# Design review: a minibinder against a PemK/MazF family toxin

The target was a PemK/MazF family toxin from a type II toxin-antitoxin system of Sphingomonadaceae.

Target sequence: MSDASLSPHDVAVVHVPFIEREGGRKRPVVILSSQEANKATGVAVVAMITRGDAPAWHGDMTISHYEEAGLRKPCKIRMKLYTVETAELTPVGRLQTADRSALTSGLRRLLAL

Starting design, 63 residues: DEVDELAELLRRAGLAALADAFRGMSTRTRRRTLRVARRAARFFGRDPKYFFFFIYLYIKNNQ

The two are predicted to dock like this:
Amino acid sequence: MSDASLSPHDVAVVHVPFIEREGGRKRPVVILSSQEANKATGVAVVAMITRGDAPAWHGDMTISHYEEAGLRKPCKIRMKLYTVETAELTPVGRLQTADRSALTSGLRRLLAL
Amino acid sequence: DEVDELAELLRRAGLAALADAFRGMSTRTRRRTLRVARRAARFFGRDPKYFFFFIYLYIKNNQ
């Protein structure tokens, strides 16, 4: 069943309700914040996942192994960071090793870590 | 009170625009933000590298 435990490099979906009607859509994200921080605060820091053919943005990172990460289509990680309440996240997969390494490198360049 | 305390903390950290954004939130959103800020402060302490980065993203996402 669903595990509310969220760790870095997990891929999850955020339920985004439609404004004018019932229902919603699910938007994919990758978890950046530690499991401990997620549990303690109830909030995760995430990066946006968008379709691979979206207009290019500086720092976009192609997900090489998207199917294994739980994504149905080619996708990229965009360095658009934001917060999501953990209750609104549903895990669907996890980045593979090469994609985890690429994400870590990209974040270090962006955030000067 | 707690709203004033967080706003002053943000200003002292050089985040005056963020403090203004926080004060401009609805009462409901300010209460939720204070709850998150208390938990984040408990977890991260007031380490500028982590606490303020986290709170910055949270307030920007919820303004």
């Amino acid at each position: 069943m669903s595990d509310a435990s969220l760790s870095p490099h997990d891929v999850a979906v955020v339920h985004v309700p439609f404004i004018e009607r019932e229902g919603g859509r699910k938007r994919p994200v990758v978890i950046l914040s530690s499991q401990e921080a997620n549990k303690a605060t109830g909030v995760a820091v995430v990066a946006m996942i968008t379709r691979g053919d979206a207009p290019a943005w500086h720092g976009d990172m192609t997900i090489s192994h998207y199917e294994e990460a739980g994504l149905r289509k080619p996708c990229k990680i965009r360095m658009k960071l934001y917060t999501v309440e953990t209750a609104e996240l549903t895990p669907v997969g996890r980045l593979q090793t090469a994609d985890r390494s690429a994400l870590t490198s990209g974040l270090r360049r962006l955030l000067a870590l | 009170d707690e709203v004033d305390e967080l706003a002053e903390l943000l200003r002292r950290a050089g985040l005056a625009a963020l403090a203004d954004a926080f004060r401009g939130m609805s009462t409901r959103t300010r209460r939720r933000t204070l709850r998150v800020a208390r938990r984040a402060a408990r977890f991260f302490g007031r380490d500028p590298k982590y606490f303020f980065f986290f709170i910055y993203l949270y307030i920007k996402n919820n303004q």

The site combined a target helix, bearing E36, A37, A40 and T41, with strands bearing V43, V45, L81, T83 and E85. The binder met it mainly through helices 3 and 4. All structures were modeled, and every statement about binding is a prediction drawn from them, not a measurement. A script made each variant from the best design so far, called the template.

## 1. Position 40

The first substitution was A to L at position 40, in helix 3, where the binder's alanine only grazed target T41. Predicted binding improved, and the variant became the template. L40 rested against T41, probably filling space that alanine left open. Elsewhere, binder R32 gained a salt bridge to target E85 and binder F53 shifted from target L111 to V45, while binder N61 lost its hydrogen bond to the target T83 backbone.

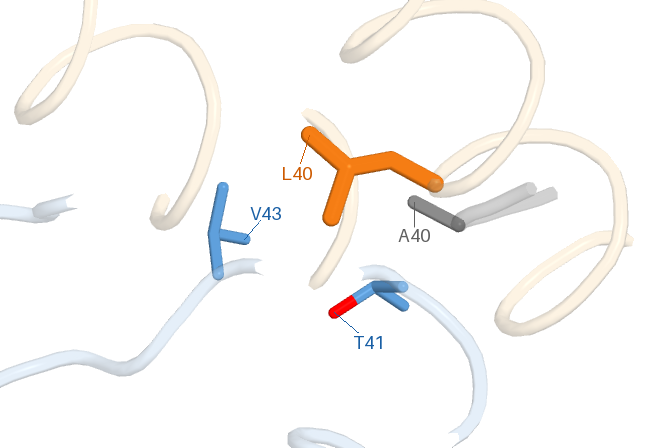
A to L at position 40, with the old side chain gray, the new one orange, and target T41 and V43 blue. Only one of the repeated predictions is pictured each time, with dashes for its possible hydrogen bonds; a bond that most other predictions lack is treated as absent in the text.

## 2. Position 54

F to Y at position 54 altered a helix 4 residue that touched target S33, V43 and V45 and made a backbone hydrogen bond to T83. The variant was predicted to bind far more weakly. It could not be placed reliably, perhaps because this template had trouble accommodating a hydroxyl near the target's valines.

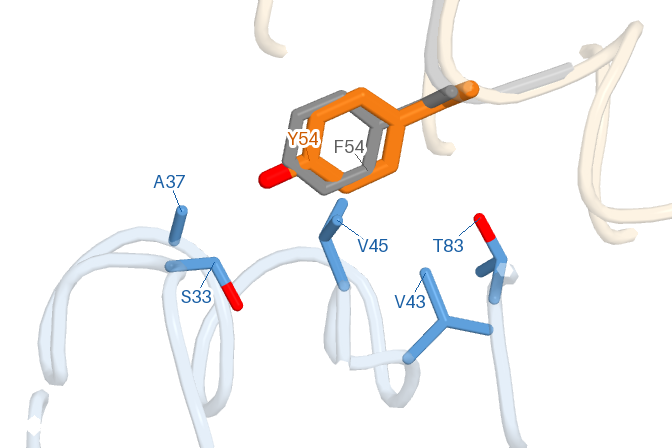
F to Y at position 54, with target S33, V43, V45 and T83.

## 3. Positions 39, 54, 57 and 58

This variant combined R to L at position 39, F to Y at 54, L to M at 57 and Y to T at 58. Binder R39 had touched target T41, while the others covered the strands, L57 meeting target V45, L81, Y82 and T83. Predicted binding was greatly reduced. No dependable complex emerged, and no single substitution could be blamed.

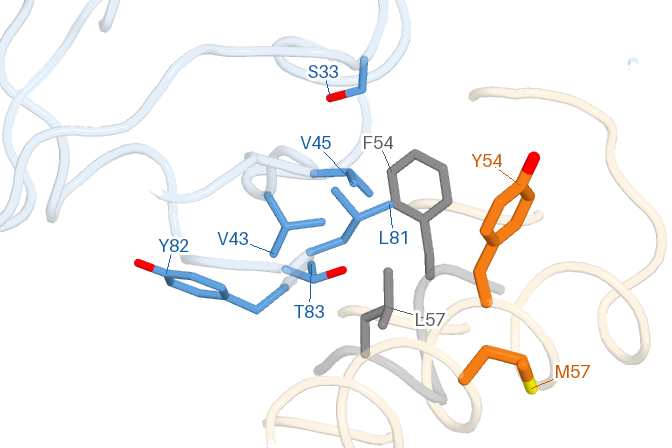
F to Y at position 54 and L to M at 57, overlaid on the template's pose, with target V43, V45, L81 and Y82.

## 4. Positions 32 and 43

R to Y at position 32 came with F to W at 43. Binder R32 had paired with target E85, and F43 had lain across target E36, A37, A40 and T41. The result was a far poorer predicted binder. Its placement was uncertain; the lost charge, the bulkier ring or both may have been responsible.

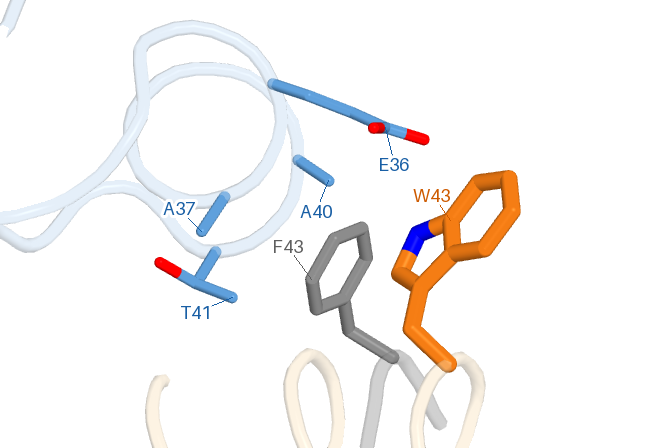
F to W at position 43, overlaid on the template's pose, with target E36, A37, A40 and T41.

## 5. Positions 36 and 58

Next came V to R at position 36 and Y to F at 58. Both old residues touched target V43, and Y58 also met target T83 and hydrogen-bonded to E85. Predicted binding fell sharply, and no convincing arrangement was found. A long, charged arginine may have suited the nonpolar V43 poorly, though its effect was not isolated.

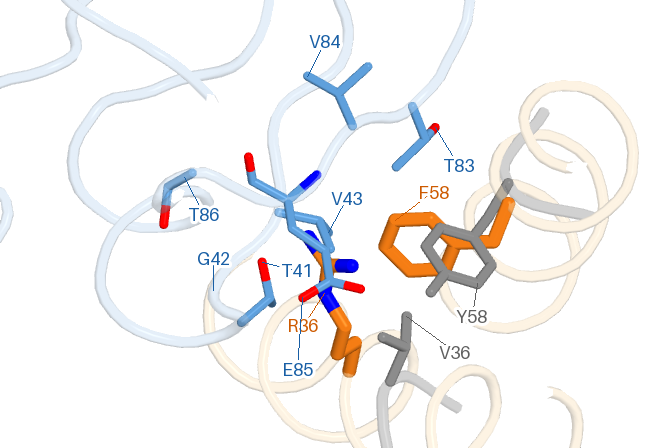
V to R at position 36 and Y to F at 58, overlaid on the template's pose, with target V43, T83 and E85.

## 6. Position 43

F to S at position 43 replaced the ring lying along the target helix from E36 to T41. The variant was predicted to bind much more weakly and had no well-defined position. Small, polar serine probably could not cover the patch formed by target A37 and A40.

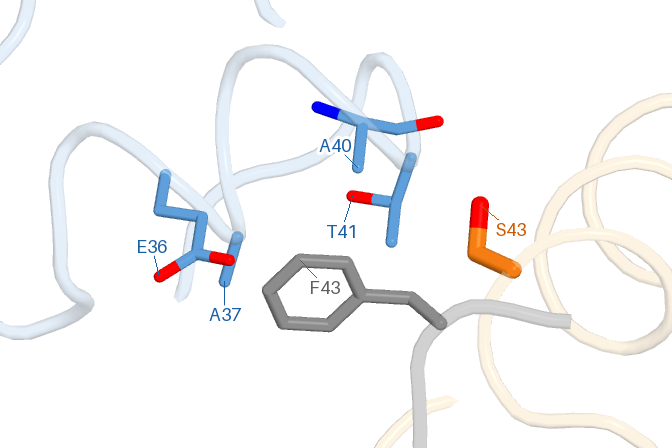
F to S at position 43, with target E36, A37, A40 and T41.

## 7. Position 39

R to Y at position 39 changed a helix 3 residue that leaned on target T41. Predicted binding was greatly reduced, leaving no trustworthy contacts to inspect. A rigid ring may have fitted less well than flexible arginine, or the charge may have mattered.

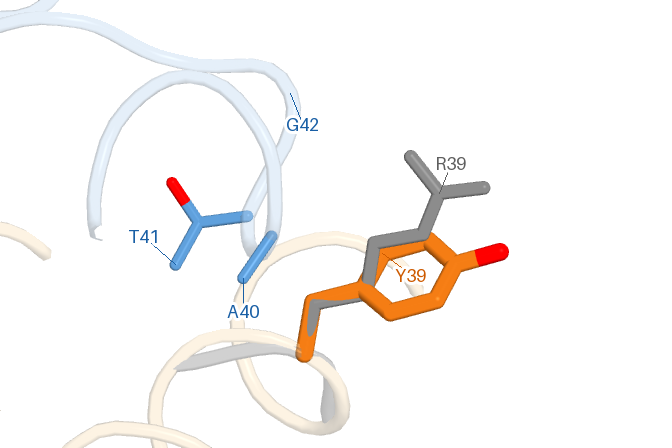
R to Y at position 39, overlaid on the template's pose, with target A40, T41 and G42.

## 8. Positions 43, 44, 53 and 54

The substitutions were F to V at position 43, F to Q at 44, F to I at 53 and F to H at 54. Binder F43 had covered the target helix, F44 had brushed target A37, and F53 and F54 had both met target V45. This was a much poorer predicted binder, with no reliable placement. Losing so much aromatic, nonpolar surface at once was a plausible cause.

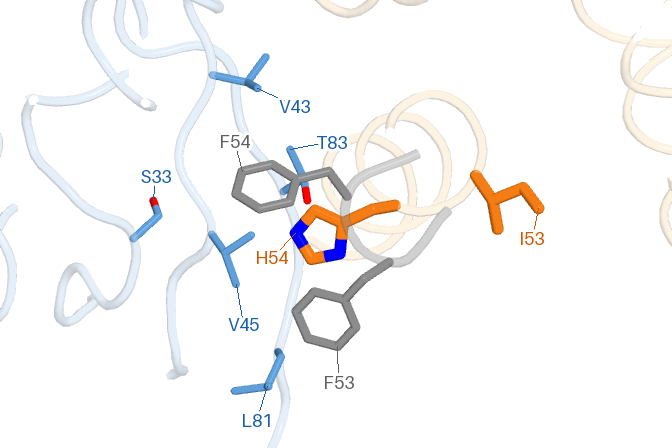
F to I at position 53 and F to H at 54, overlaid on the template's pose, with target V43, V45 and L81.

## 9. Position 8

E to R at position 8 reversed a charge in helix 1, at a residue with no lasting target contact. Predicted binding was essentially unchanged, and the template was kept. Arginine found no partner either, presumably being too far from the site.

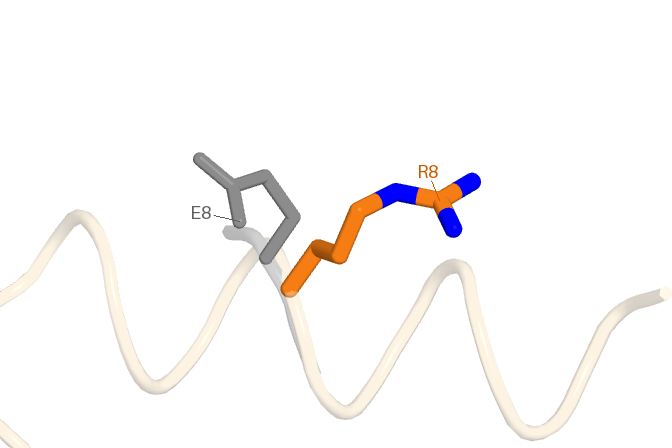
E to R at position 8, with no target residue near enough to draw.

## 10. Positions 40 and 58

L to F at position 40 accompanied Y to W at 58. Binder L40 had touched target T41, and Y58 had met target V43, T83 and E85. The variant was predicted to bind far more weakly. Its bound position was unresolved, and either larger side chain might have crowded the interface.

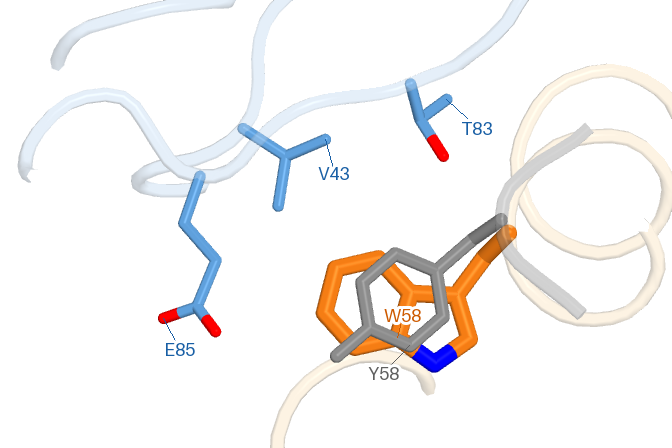
Y to W at position 58, with target V43, T83 and E85.

## 11. Positions 43 and 54

F to Y at position 43 and F to L at 54 changed one ring on the target helix and another on target S33, V43 and V45. Predicted binding dropped steeply, with no credible complex. Leucine may have covered the valines less fully, but this variant alone could not separate the substitutions.

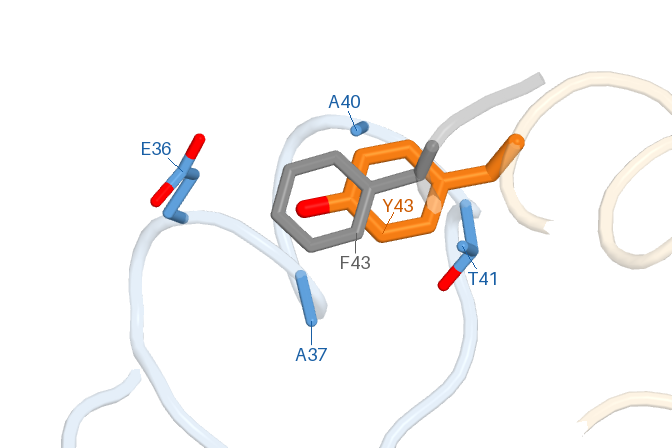
F to Y at position 43, with target E36, A37, A40 and T41.

## 12. Positions 43 and 61

F to Y at position 43 was paired with N to F at 61. Binder F43 had lain on the target helix, and N61, late in helix 4, had touched target Y82. The variant was predicted to bind more tightly and became the template.

Y43 kept the same helix contacts, casting suspicion on L54 in variant 11. F61 reached target V16 and V84 as well as Y82. Binder L57 gained a backbone-to-backbone hydrogen bond with target T83, and binder Y58 and K60 settled against target E85 and Y82, respectively. The wider hydrophobic contact at 61 may have helped, although neither substitution was tested alone.

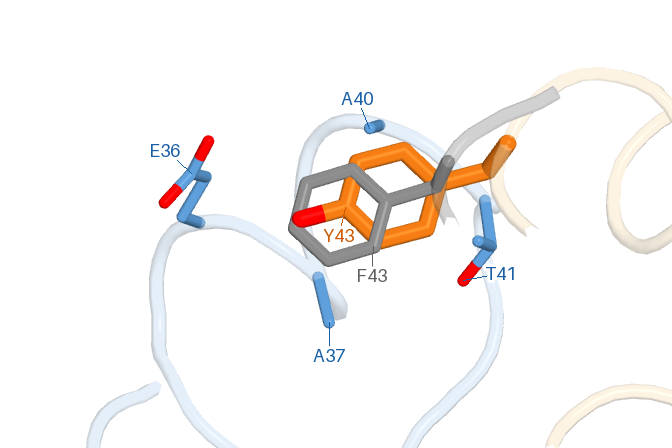
F to Y at position 43, beside target E36, A37, A40 and T41.

## 13. Position 54

F to Y at position 54 was made in the new template, where F54 still touched target S33, V43 and V45. It gave a far poorer predicted binder that could not be positioned with confidence. These surroundings apparently did not accommodate the hydroxyl either.

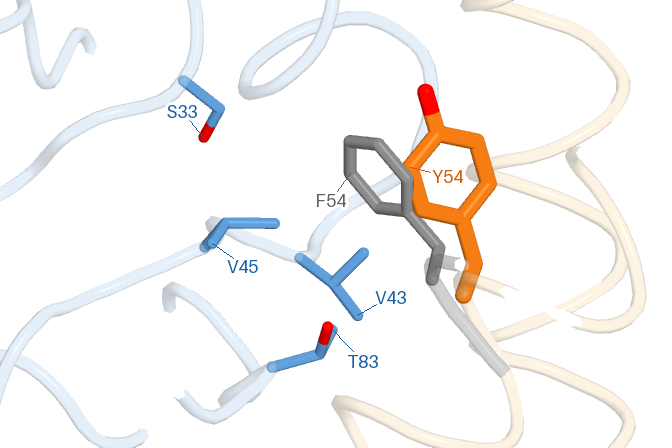
F to Y at position 54, overlaid on the template's pose, with target S33, V43, V45 and T83.

## 14. Positions 25, 50, 54 and 58

This variant combined M to F at position 25, Y to K at 50, F to Y at 54 and Y to F at 58. Binder M25 and Y50 had no persistent target contacts, F54 lay on target S33, V43 and V45, and Y58 met target T83 and E85. Predicted binding improved, and all four substitutions entered the template.

Y54 kept both valines and the backbone hydrogen bond to T83, but left S33. F58 stayed against T83 and E85 without its hydrogen bond, binder L57 lost target V45, and F25 and K50 remained off the interface. The contacts did not explain the gain. Since Y54 alone had twice been harmful, one or more companion substitutions probably changed how it fitted.

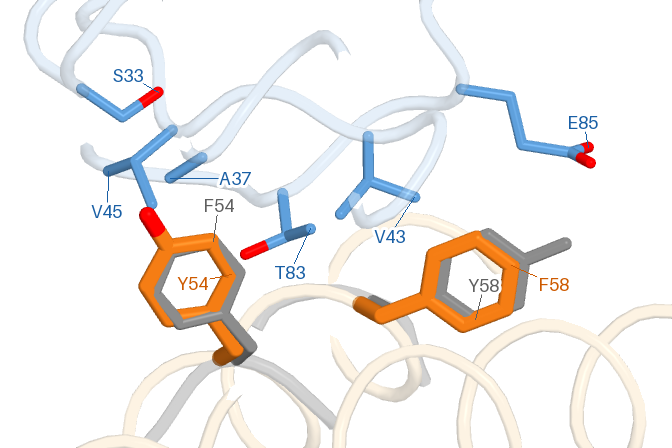
F to Y at position 54 and Y to F at 58, with target S33, V43, V45, T83 and E85.

## 15. Positions 30, 46, 47 and 58

The substitutions were R to K at positions 30 and 46, D to N at 47 and F to Y at 58. Of the old residues, only F58 consistently touched the target, at T83 and E85. Predicted binding was about unchanged, so the template stayed. Y58 regained the hydrogen bond to E85, while binder F61 lost target V16. That bond seemed to add little, and Y54 apparently did not require phenylalanine at 58.

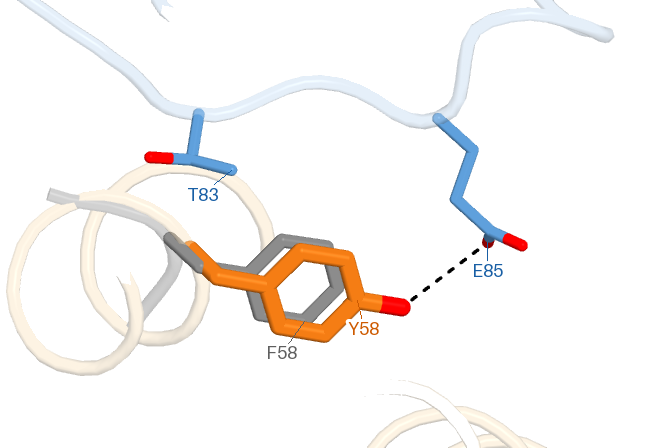
F to Y at position 58, with target T83 and E85.

## 16. Position 61

F to P at position 61 replaced the ring touching target V16, Y82 and V84. Predicted binding was reduced, and the variant was set aside. P61 held no stable contact, and binder F58 lost target E85, although binder L57 regained target V45 and K60 hydrogen-bonded to the target L81 backbone. Losing the hydrophobic contact probably mattered, and proline may also have disturbed the end of the helix.

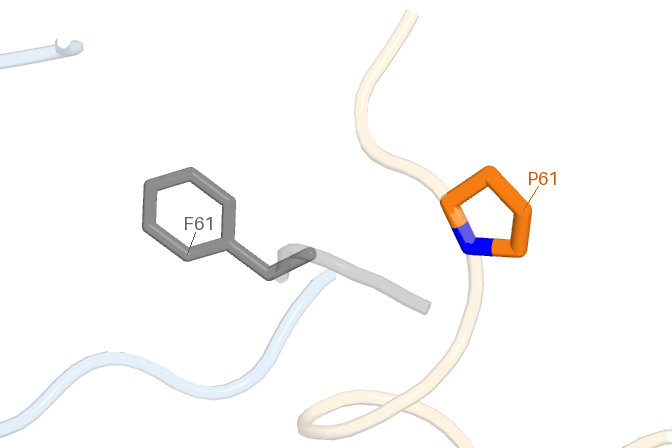
F to P at position 61, with the old binder overlaid on the new pose and no target residue near enough to draw.

## The resulting design and what the target favored

Variant 14 was the best overall, with a confidently modeled interface and far tighter predicted binding than the start. It carried the new residues F25, L40, Y43, K50, Y54, F58 and F61.

Final sequence: DEVDELAELLRRAGLAALADAFRGFSTRTRRRTLRVARRLARYFGRDPKKFFFYIYLFIKFNQ

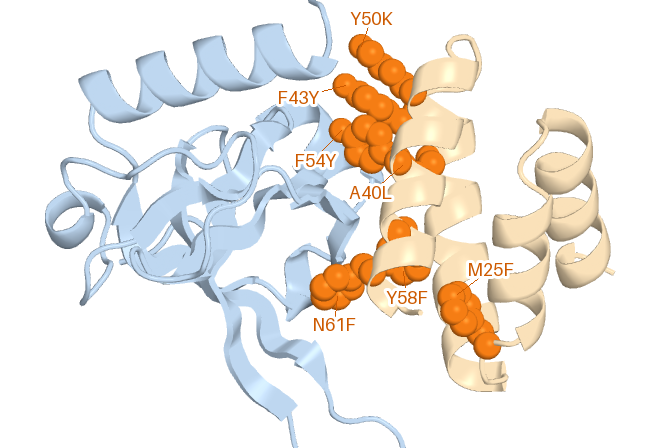
The final complex, with the target pale blue, the binder pale orange, and side chains that differ from the start as orange spheres.

The predictions favored a largely nonpolar face spanning the target's helix and strands. Against the helix, they preferred leucine at binder position 40, phenylalanine or tyrosine at 43, and arginine at 39. Against the strands, they favored phenylalanine or tyrosine at 58 and phenylalanine at 61, reaching target V16, Y82 and V84. Position 54 suited phenylalanine over target V43 and V45, and accepted tyrosine only alongside other substitutions. Binder V36, F53 and L57 completed the hydrophobic face, backbone groups at 54 and 57 bonded to target T83, and binder R32 and R35 formed salt bridges with target E85, though these contributions were never isolated.

The predictions argued against serine at 43, tyrosine at 39, proline at 61, and tyrosine introduced alone at 54. Tryptophan at 43 or 58, phenylalanine at 40, arginine at 36, and leucine or histidine at 54 also warranted caution, but were tried only in combinations.